# Reshaping a nanobody against a Myroides TlpA family reductase

A tryptophan just ahead of two closely spaced cysteines is the landmark of this site. It belongs to the target, a TlpA family protein disulfide reductase from Myroides, and the binder is a 115-residue nanobody. All structures and outcomes here are computed predictions, plausible but never measured.

Target sequence: MGDKLPEFKGFTPEDKELTLSSFLEGKKLVLVDVWASWCGPCRQENPNVVKTYEDYHKLGFDIIGYSLDKDKVAWVKAIAADKLTWAQVSNLQFWKDPIVADYGIQGIPANYLIDGNGVIVAMDLRGNELGEKIKELLVK

Starting nanobody: QVQLVESGGGLVQAGGSLRLSCAASGFTDDDYYAAWYRQAPGKEREWVAAINGPARSTKYADSVKGRFTISRDNAKNTVYLQMNSLKPEDTAVYYCYVYPDGEYWGQGTQVTVSA

The predicted pose of the binder on its target:
Amino acid sequence: MGDKLPEFKGFTPEDKELTLSSFLEGKKLVLVDVWASWCGPCRQENPNVVKTYEDYHKLGFDIIGYSLDKDKVAWVKAIAADKLTWAQVSNLQFWKDPIVADYGIQGIPANYLIDGNGVIVAMDLRGNELGEKIKELLVK
Amino acid sequence: QVQLVESGGGLVQAGGSLRLSCAASGFTDDDYYAAWYRQAPGKEREWVAAINGPARSTKYADSVKGRFTISRDNAKNTVYLQMNSLKPEDTAVYYCYVYPDGEYWGQGTQVTVSA
């Protein structure tokens, strides 16, 4: 908390390379959402993340999803089913994905709310806490 | 190839306890994701508890938090759900789910909680 989130690199479903630093250009507040199609609690939270995106995107909130999937078809199907319309990347490496070691991830869901400089302002927000924190930071 | 055999379900009075077991075979990874789901009559299958990969961190649905505990015994390759303080609304078919390198489901075990 208060530290800069480490860099990552991943590939979109269209096989385009995307880095955290490049995604952050011009952004005010970003949620890095580490999830997977096979993760029950991740899928259960996704509708709330969608609502939060709809409520705050125009106010400067954005999301980048980082998936620990192994299977691209399952990953893309879950994106469509759960309506995760924001930027999505994966290296399709499951628990061997570099982000796991680099961020010290012990289980998913995991998320990091960061400012435009990549500084962590909150971690592991879910349910009502997610929207409440974003409202606090962007709206008065 | 992957097989999941659930056991431990049954009829129990409200306030009682059950321990569900899911004996897994057909894979050797010990970092797999495991979870329990349940489906009550006329309802959609819902996630109940999960135990994540290498660190074995656990997650619970709000409706069972504090009452249910998921665990693994790697020597037996078995996933458990300890269900305490059972309520009639916990009545459902409980399904074991594992993700070693693909998705696998058990056949389900009935849990019935009488008032």

Numbering runs sequentially along each chain, without an antibody scheme. At the start, binder Tyr33 and Tyr99 both rest on that tryptophan, target Trp38. The binder's framework Trp47 covers target helix residues Gly40, Pro41 and Gln44, while CDR2 meets the target loops carrying Trp95 and Gln106 to Ile108. Each round is compared with the parent sequence, meaning the best design so far.

## 1. Histidine in place of Tyr33, arginine in place of Gly102

Swapped into the parent sequence, these changes boost predicted binding. In CDR1, His33 trades tyrosine's hydrogen bond to the target's Gly40 backbone for one to the Trp38 backbone, and lies against Trp38 and Phe94. In CDR3, Arg102 reaches target Asp71, a suitable neighbour for a positive side chain, and binder Tyr99 gains a hydrogen bond to target Asp69. Either change could be responsible, and both carry forward.

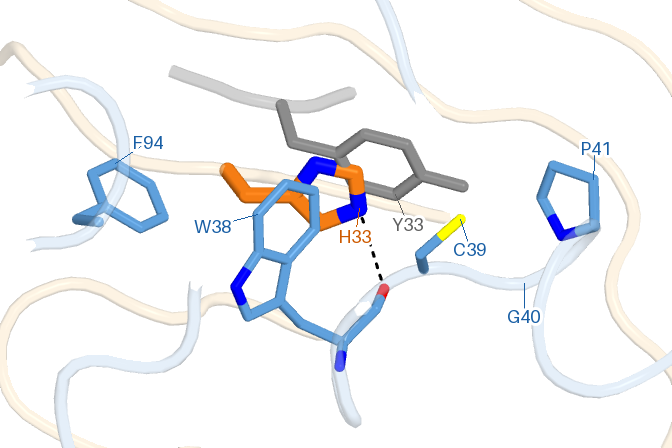
Histidine (orange) in place of Tyr33 (gray), with target Trp38, Gly40 and Phe94 in blue. In every panel, a dashed line is a polar contact in that particular model; the text goes by what most predictions agree on, which may be fewer bonds.

## 2. Tyrosine in place of His33, phenylalanine in place of Tyr97

If this pair is introduced, binding is expected to weaken. Tyr33 returns to the target's Gly40 backbone, while Phe97 in CDR3 only grazes target Trp38, where tyrosine packs. Binder Tyr99 also loses hydrogen bonds to target Asp69 and Lys70, which may contribute. The parent sequence stays.

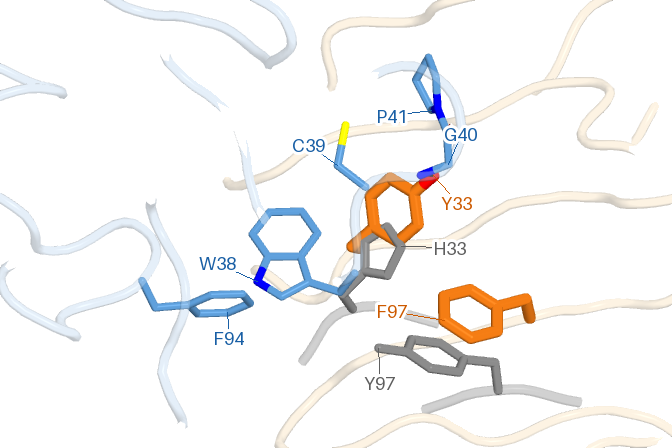
Tyrosine in place of His33 and phenylalanine in place of Tyr97, beside target Trp38 and Gly40.

## 3. Arginine in place of His33, isoleucine in place of Tyr97

In the modelled complex, this variant binds far less favorably than the parent sequence and is dropped. Both original rings lean on target Trp38, and a long charged chain and a branched one may replace them poorly. No reliable pose emerges to test that idea.

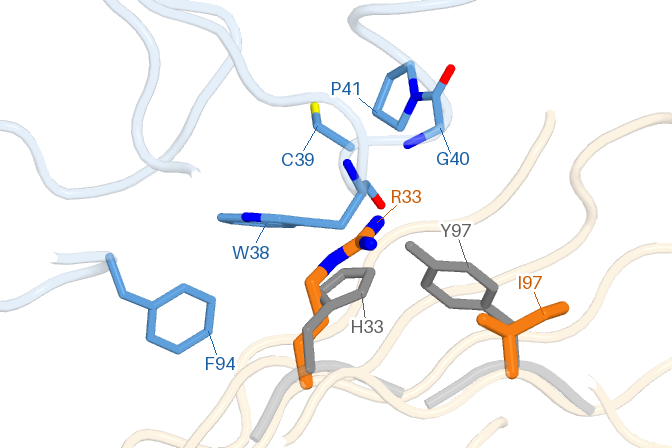
Arginine in place of His33 and isoleucine in place of Tyr97, laid onto the parent's pose near target Trp38 and Phe94.

## 4. Leucine in place of Lys59, phenylalanine in place of Tyr99

For predicted binding, these changes are detrimental. Phe99 still touches target Trp38 and Phe94, but it lacks tyrosine's hydroxyl, and the hydrogen bonds to target Asp69 and the Lys70 and Asp71 backbones disappear. In CDR2, Leu59 exchanges a hydrogen bond to the target's Ile108 backbone for contact with Pro41. Lost polar contacts are a plausible cause, and neither change is kept.

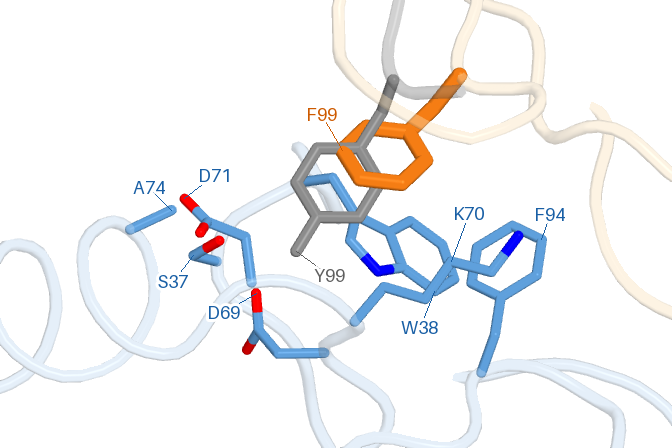
Phenylalanine in place of Tyr99, among target Trp38, Asp69, Lys70, Asp71 and Phe94.

## 5. Tyrosine in place of His33, glycine in place of Ala55

Our model suggests that this pair enhances recognition of the target. Ala55 in CDR2 has no steady contact, whereas the Gly55 backbone hydrogen-bonds to target Gln106, perhaps because glycine can bend in ways alanine resists. Tyr33 again bonds to the target's Gly40 backbone. Round 2 makes glycine the tempting explanation, but that variant also alters position 97, so nothing isolates it. Both changes carry forward.

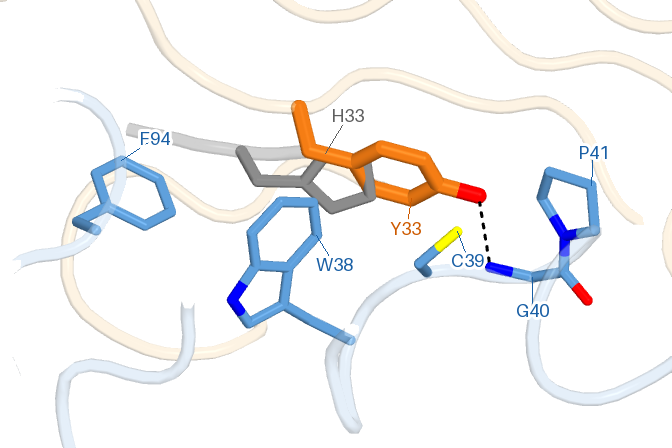
Tyrosine in place of His33, near target Trp38, Cys39, Gly40 and Pro41.

## 6. Valine in place of Tyr33, phenylalanine in place of Tyr97

Placed in the parent sequence, these changes severely impair predicted binding. Both new side chains touch target Trp38, but Val33 gives up the target's Cys39, Pro41 and Gly40 backbone, and CDR2 loses some packing. Binder Tyr99 regains hydrogen bonds to the target's Asp69 loop, so those bonds alone evidently guarantee little. The pair is discarded.

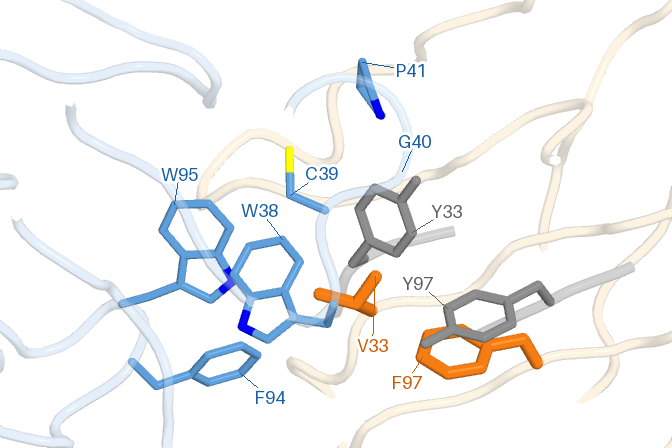
Valine in place of Tyr33 and phenylalanine in place of Tyr97, with target Trp38 and Phe94.

## 7. Glutamate in place of Asp31, tryptophan in place of Asp101

If these two are introduced, the computed verdict is a large impairment. In the parent sequence, CDR1's Asp31 touches target Trp95 and bonds to it through its backbone, while CDR3's Asp101 brushes target Lys70. Removing a negative charge near that lysine might hurt, but the variant has no trustworthy pose to interpret. Neither change stays.

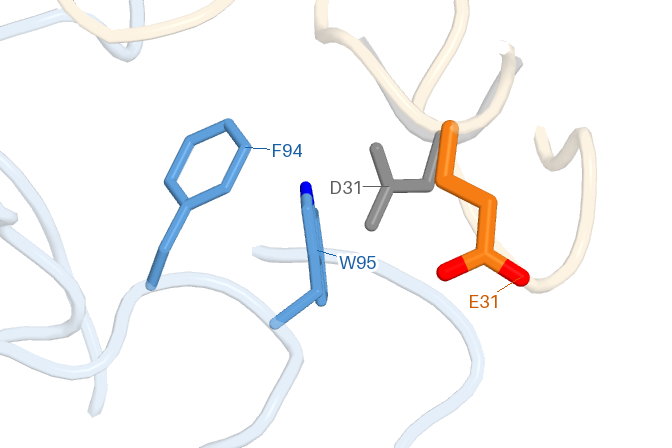
Glutamate in place of Asp31, with target Phe94 and Trp95.

## 8. Glutamine in place of Asn52

In the modelled complex, this variant is predicted to bind more favorably than the parent sequence. Gln52 in CDR2 keeps asparagine's contacts with target Trp95 and Gly107 and its hydrogen bond to the Ile108 backbone, and now also packs against Ile108. The extra methylene probably adds nonpolar contact while preserving the amide's bond. A few contacts elsewhere lapse, but this single change earns the credit and carries forward.

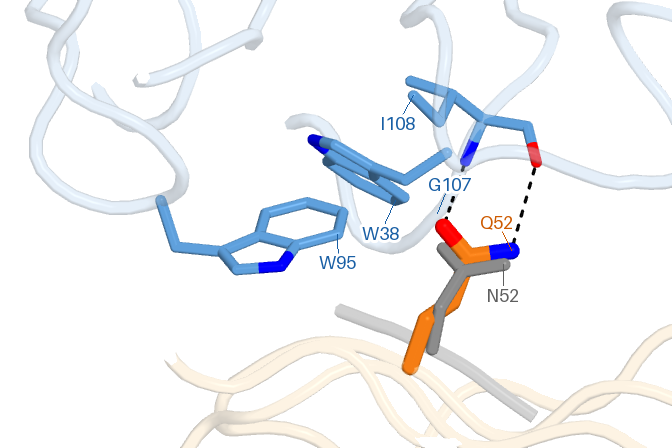
Glutamine in place of Asn52, beside target Trp95, Gly107 and Ile108.

## 9. Leucine in place of Tyr97, tryptophan in place of Asp101

For modelled binding, this combination is strongly detrimental. Leu97 loses tyrosine's light touch on target Trp38. Trp101 makes more contact with target Lys70 than aspartate does, but removes a complementary charge. These modest contact differences do not fully explain so large a drop. The parent sequence stands.

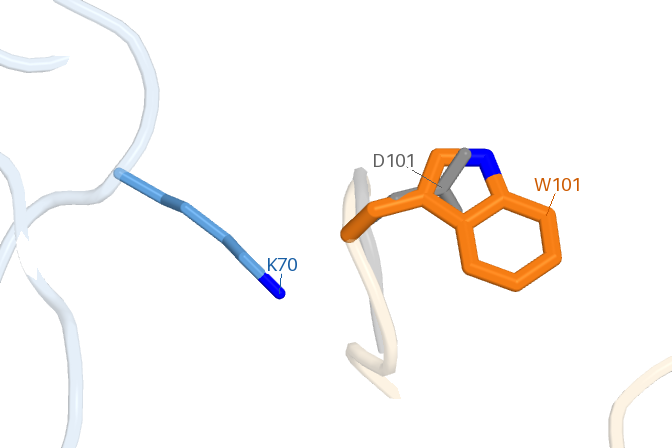
Tryptophan in place of Asp101, next to target Lys70.

## 10. Asparagine in place of Gln52, alanine in place of Ser57

Our model suggests that these changes greatly hinder recognition. Asn52 keeps the hydrogen bond to target Ile108 but loses the packing, undoing round 8. Ala57 in CDR2 rests on target Gln106 just as serine does, so any further cost from alanine is not apparent in the contacts. Both are set aside.

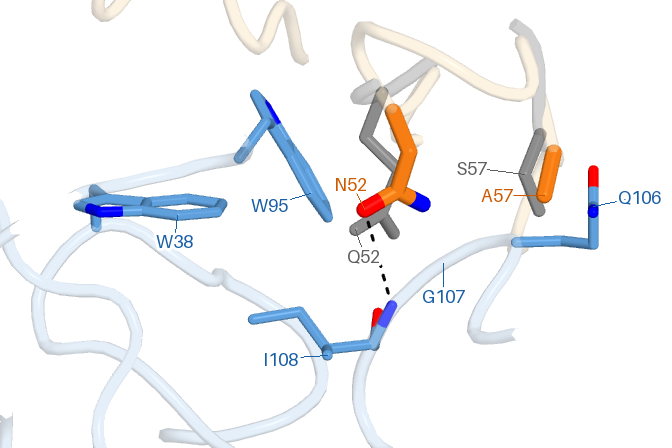
Asparagine in place of Gln52 and alanine in place of Ser57, near target Trp95, Gln106 and Ile108.

## 11. Phenylalanine in place of Gly53

Swapped into the parent sequence, this change sharply reduces predicted binding. The new CDR2 ring only skims target Trp95, as glycine does, and neighbouring binder Gln52 stops packing against target Ile108. The likely reading is that bulk here disturbs the loop without adding useful contact. Glycine stays.

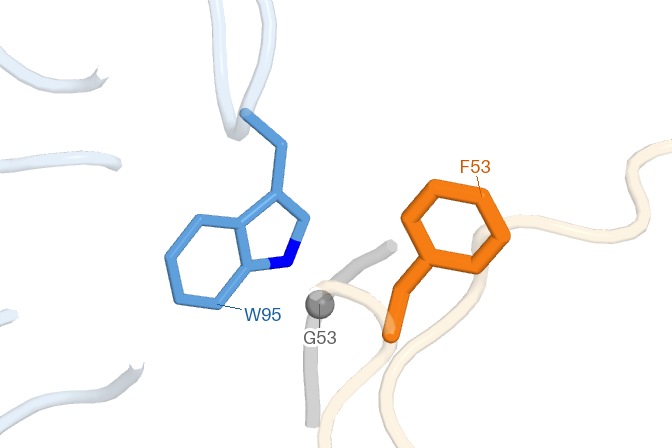
Phenylalanine in place of Gly53, beside target Trp95.

## 12. Glutamine in place of Asp31, glycine in place of Ser57

With this pair introduced, binding is expected to be much weaker. Yet the Gln31 backbone gains a hydrogen bond to target Trp95, and Gly57 replaces serine's packing on target Gln106 with a bond between backbones. Lost packing, lost charge or a floppier loop could outweigh those bonds, but the contacts do not settle it. Neither change is retained.

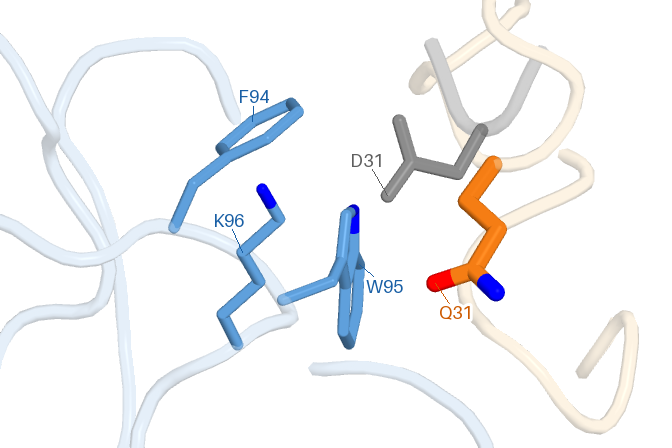
Glutamine in place of Asp31, with target Phe94, Trp95 and Lys96.

## 13. Isoleucine in place of Tyr33, asparagine in place of Tyr99

In the computed complex, this variant binds far less favorably than the parent sequence. Ile33 touches target Trp38, Phe94 and Trp95, but its side chain cannot bond to the Gly40 backbone. Asn99 hardly reaches target Trp38 and Phe94, which tyrosine covers. Removing two rings from this aromatic patch probably costs too much, and the pair is dropped.

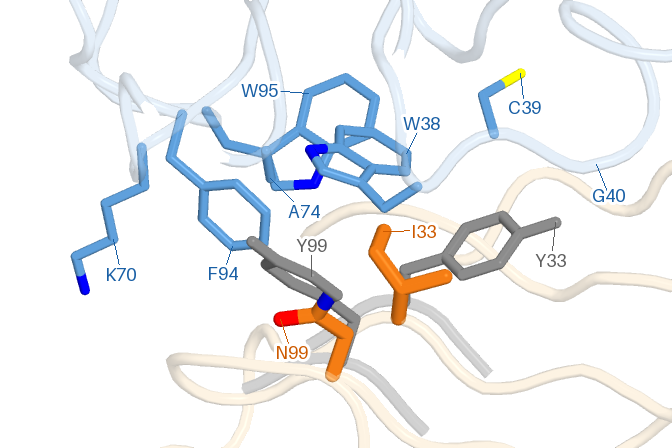
Isoleucine in place of Tyr33 and asparagine in place of Tyr99, around target Trp38, Phe94 and Trp95.

## 14. Arginine in place of Gly53, valine in place of Tyr99

For predicted binding, these changes are very harmful. Valine removes the ring that meets target Trp38 and Phe94, and arginine adds bulk near target Trp95. That echoes rounds 11 and 13, although this variant cannot be placed with confidence, so its contacts are unknown. The parent sequence remains.

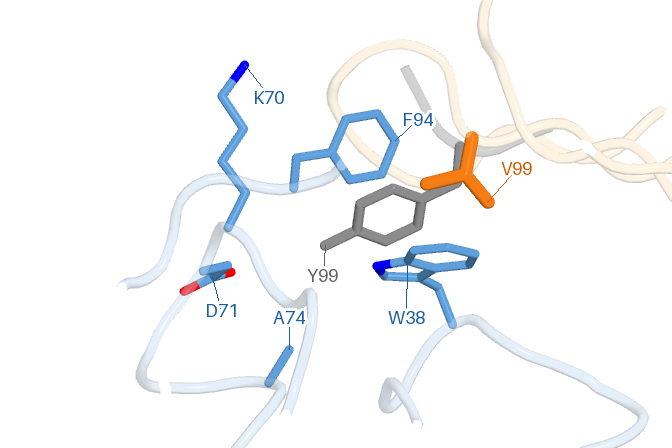
Valine in place of Tyr99, with target Trp38, Lys70 and Phe94.

## 15. Tryptophan in place of Tyr32

Our model suggests that this change hinders recognition of the target. Either ring at this CDR1 position makes only glancing contact with target Phe94, and binder Asp31 even gains packing there. The contacts leave the loss unexplained, and tyrosine is kept.

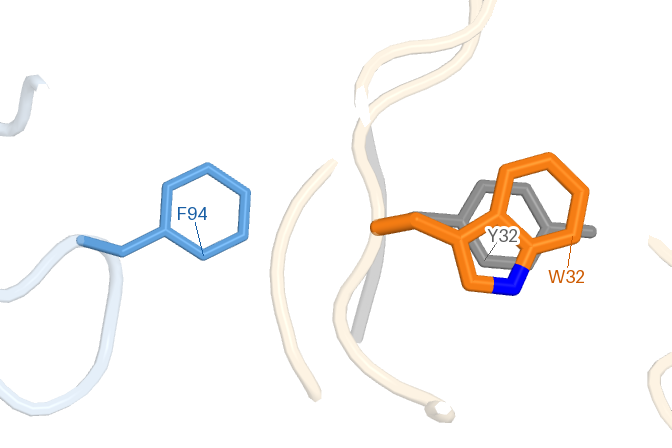
Tryptophan in place of Tyr32, near target Phe94.

## 16. Histidine in place of Tyr33, valine in place of Ser57

Added to the parent sequence, these changes boost predicted binding. His33 moves its hydrogen bond from the target's Gly40 backbone to that of Trp38 and picks up Phe94. As in round 1, binder Tyr97 settles on target Trp38 and binder Tyr99 bonds to target Asp69, perhaps because the smaller ring lets CDR3 approach. Val57 keeps serine's contact with target Gln106 while offering more nonpolar surface. Both are kept, with their separate contributions unknown.

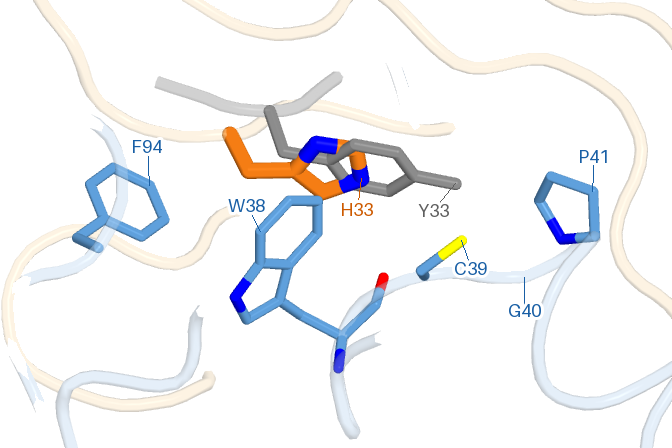
Histidine in place of Tyr33, beside target Trp38, Gly40 and Phe94.

## What this target wants from a binder

The round 16 design is the best overall, with a confidently modelled interface and far better predicted binding than the start. It differs from the start by His33, Gln52, Gly55, Val57 and Arg102.

Final nanobody: QVQLVESGGGLVQAGGSLRLSCAASGFTDDDYHAAWYRQAPGKEREWVAAIQGPGRVTKYADSVKGRFTISRDNAKNTVYLQMNSLKPEDTAVYYCYVYPDREYWGQGTQVTVSA

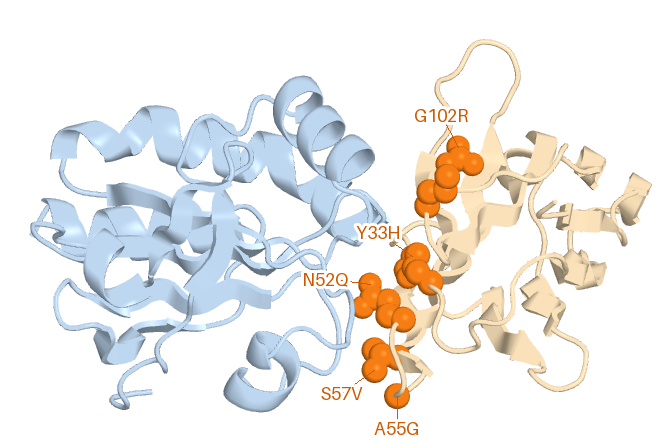
The whole final complex, with the target pale blue, the binder pale orange and side chains that differ from the start as orange spheres.

The predictions favor rings around target Trp38 and Phe94: histidine at binder position 33, with tyrosine workable in some combinations, and tyrosines at 97 and 99. Binder Tyr99 does double duty, packing against both target rings while hydrogen-bonding to the Asp69 to Asp71 loop. Complementary charges flank that loop, with binder Asp29 forming a salt bridge to target Lys70 and binder Arg102 resting on target Asp71.

In CDR2, the clearest preference is glutamine at 52, which both bonds to and packs against target Ile108. Binder Pro54 meets target Trp95, and framework Trp47 covers the target helix. Glycine at 55 and valine at 57 appear to suit the region by target Gln106, though each arrives with a second change.

The predictions disfavor bulk at binder position 53 and tryptophan at 32. On the weaker evidence of paired changes, they also disfavor nonaromatic residues at 33, replacing Tyr97, Tyr99 or Asp31, shrinking position 57, and tryptophan at 101. Extra hydrogen bonds are no guarantee, since several variants gain them and still lose predicted affinity.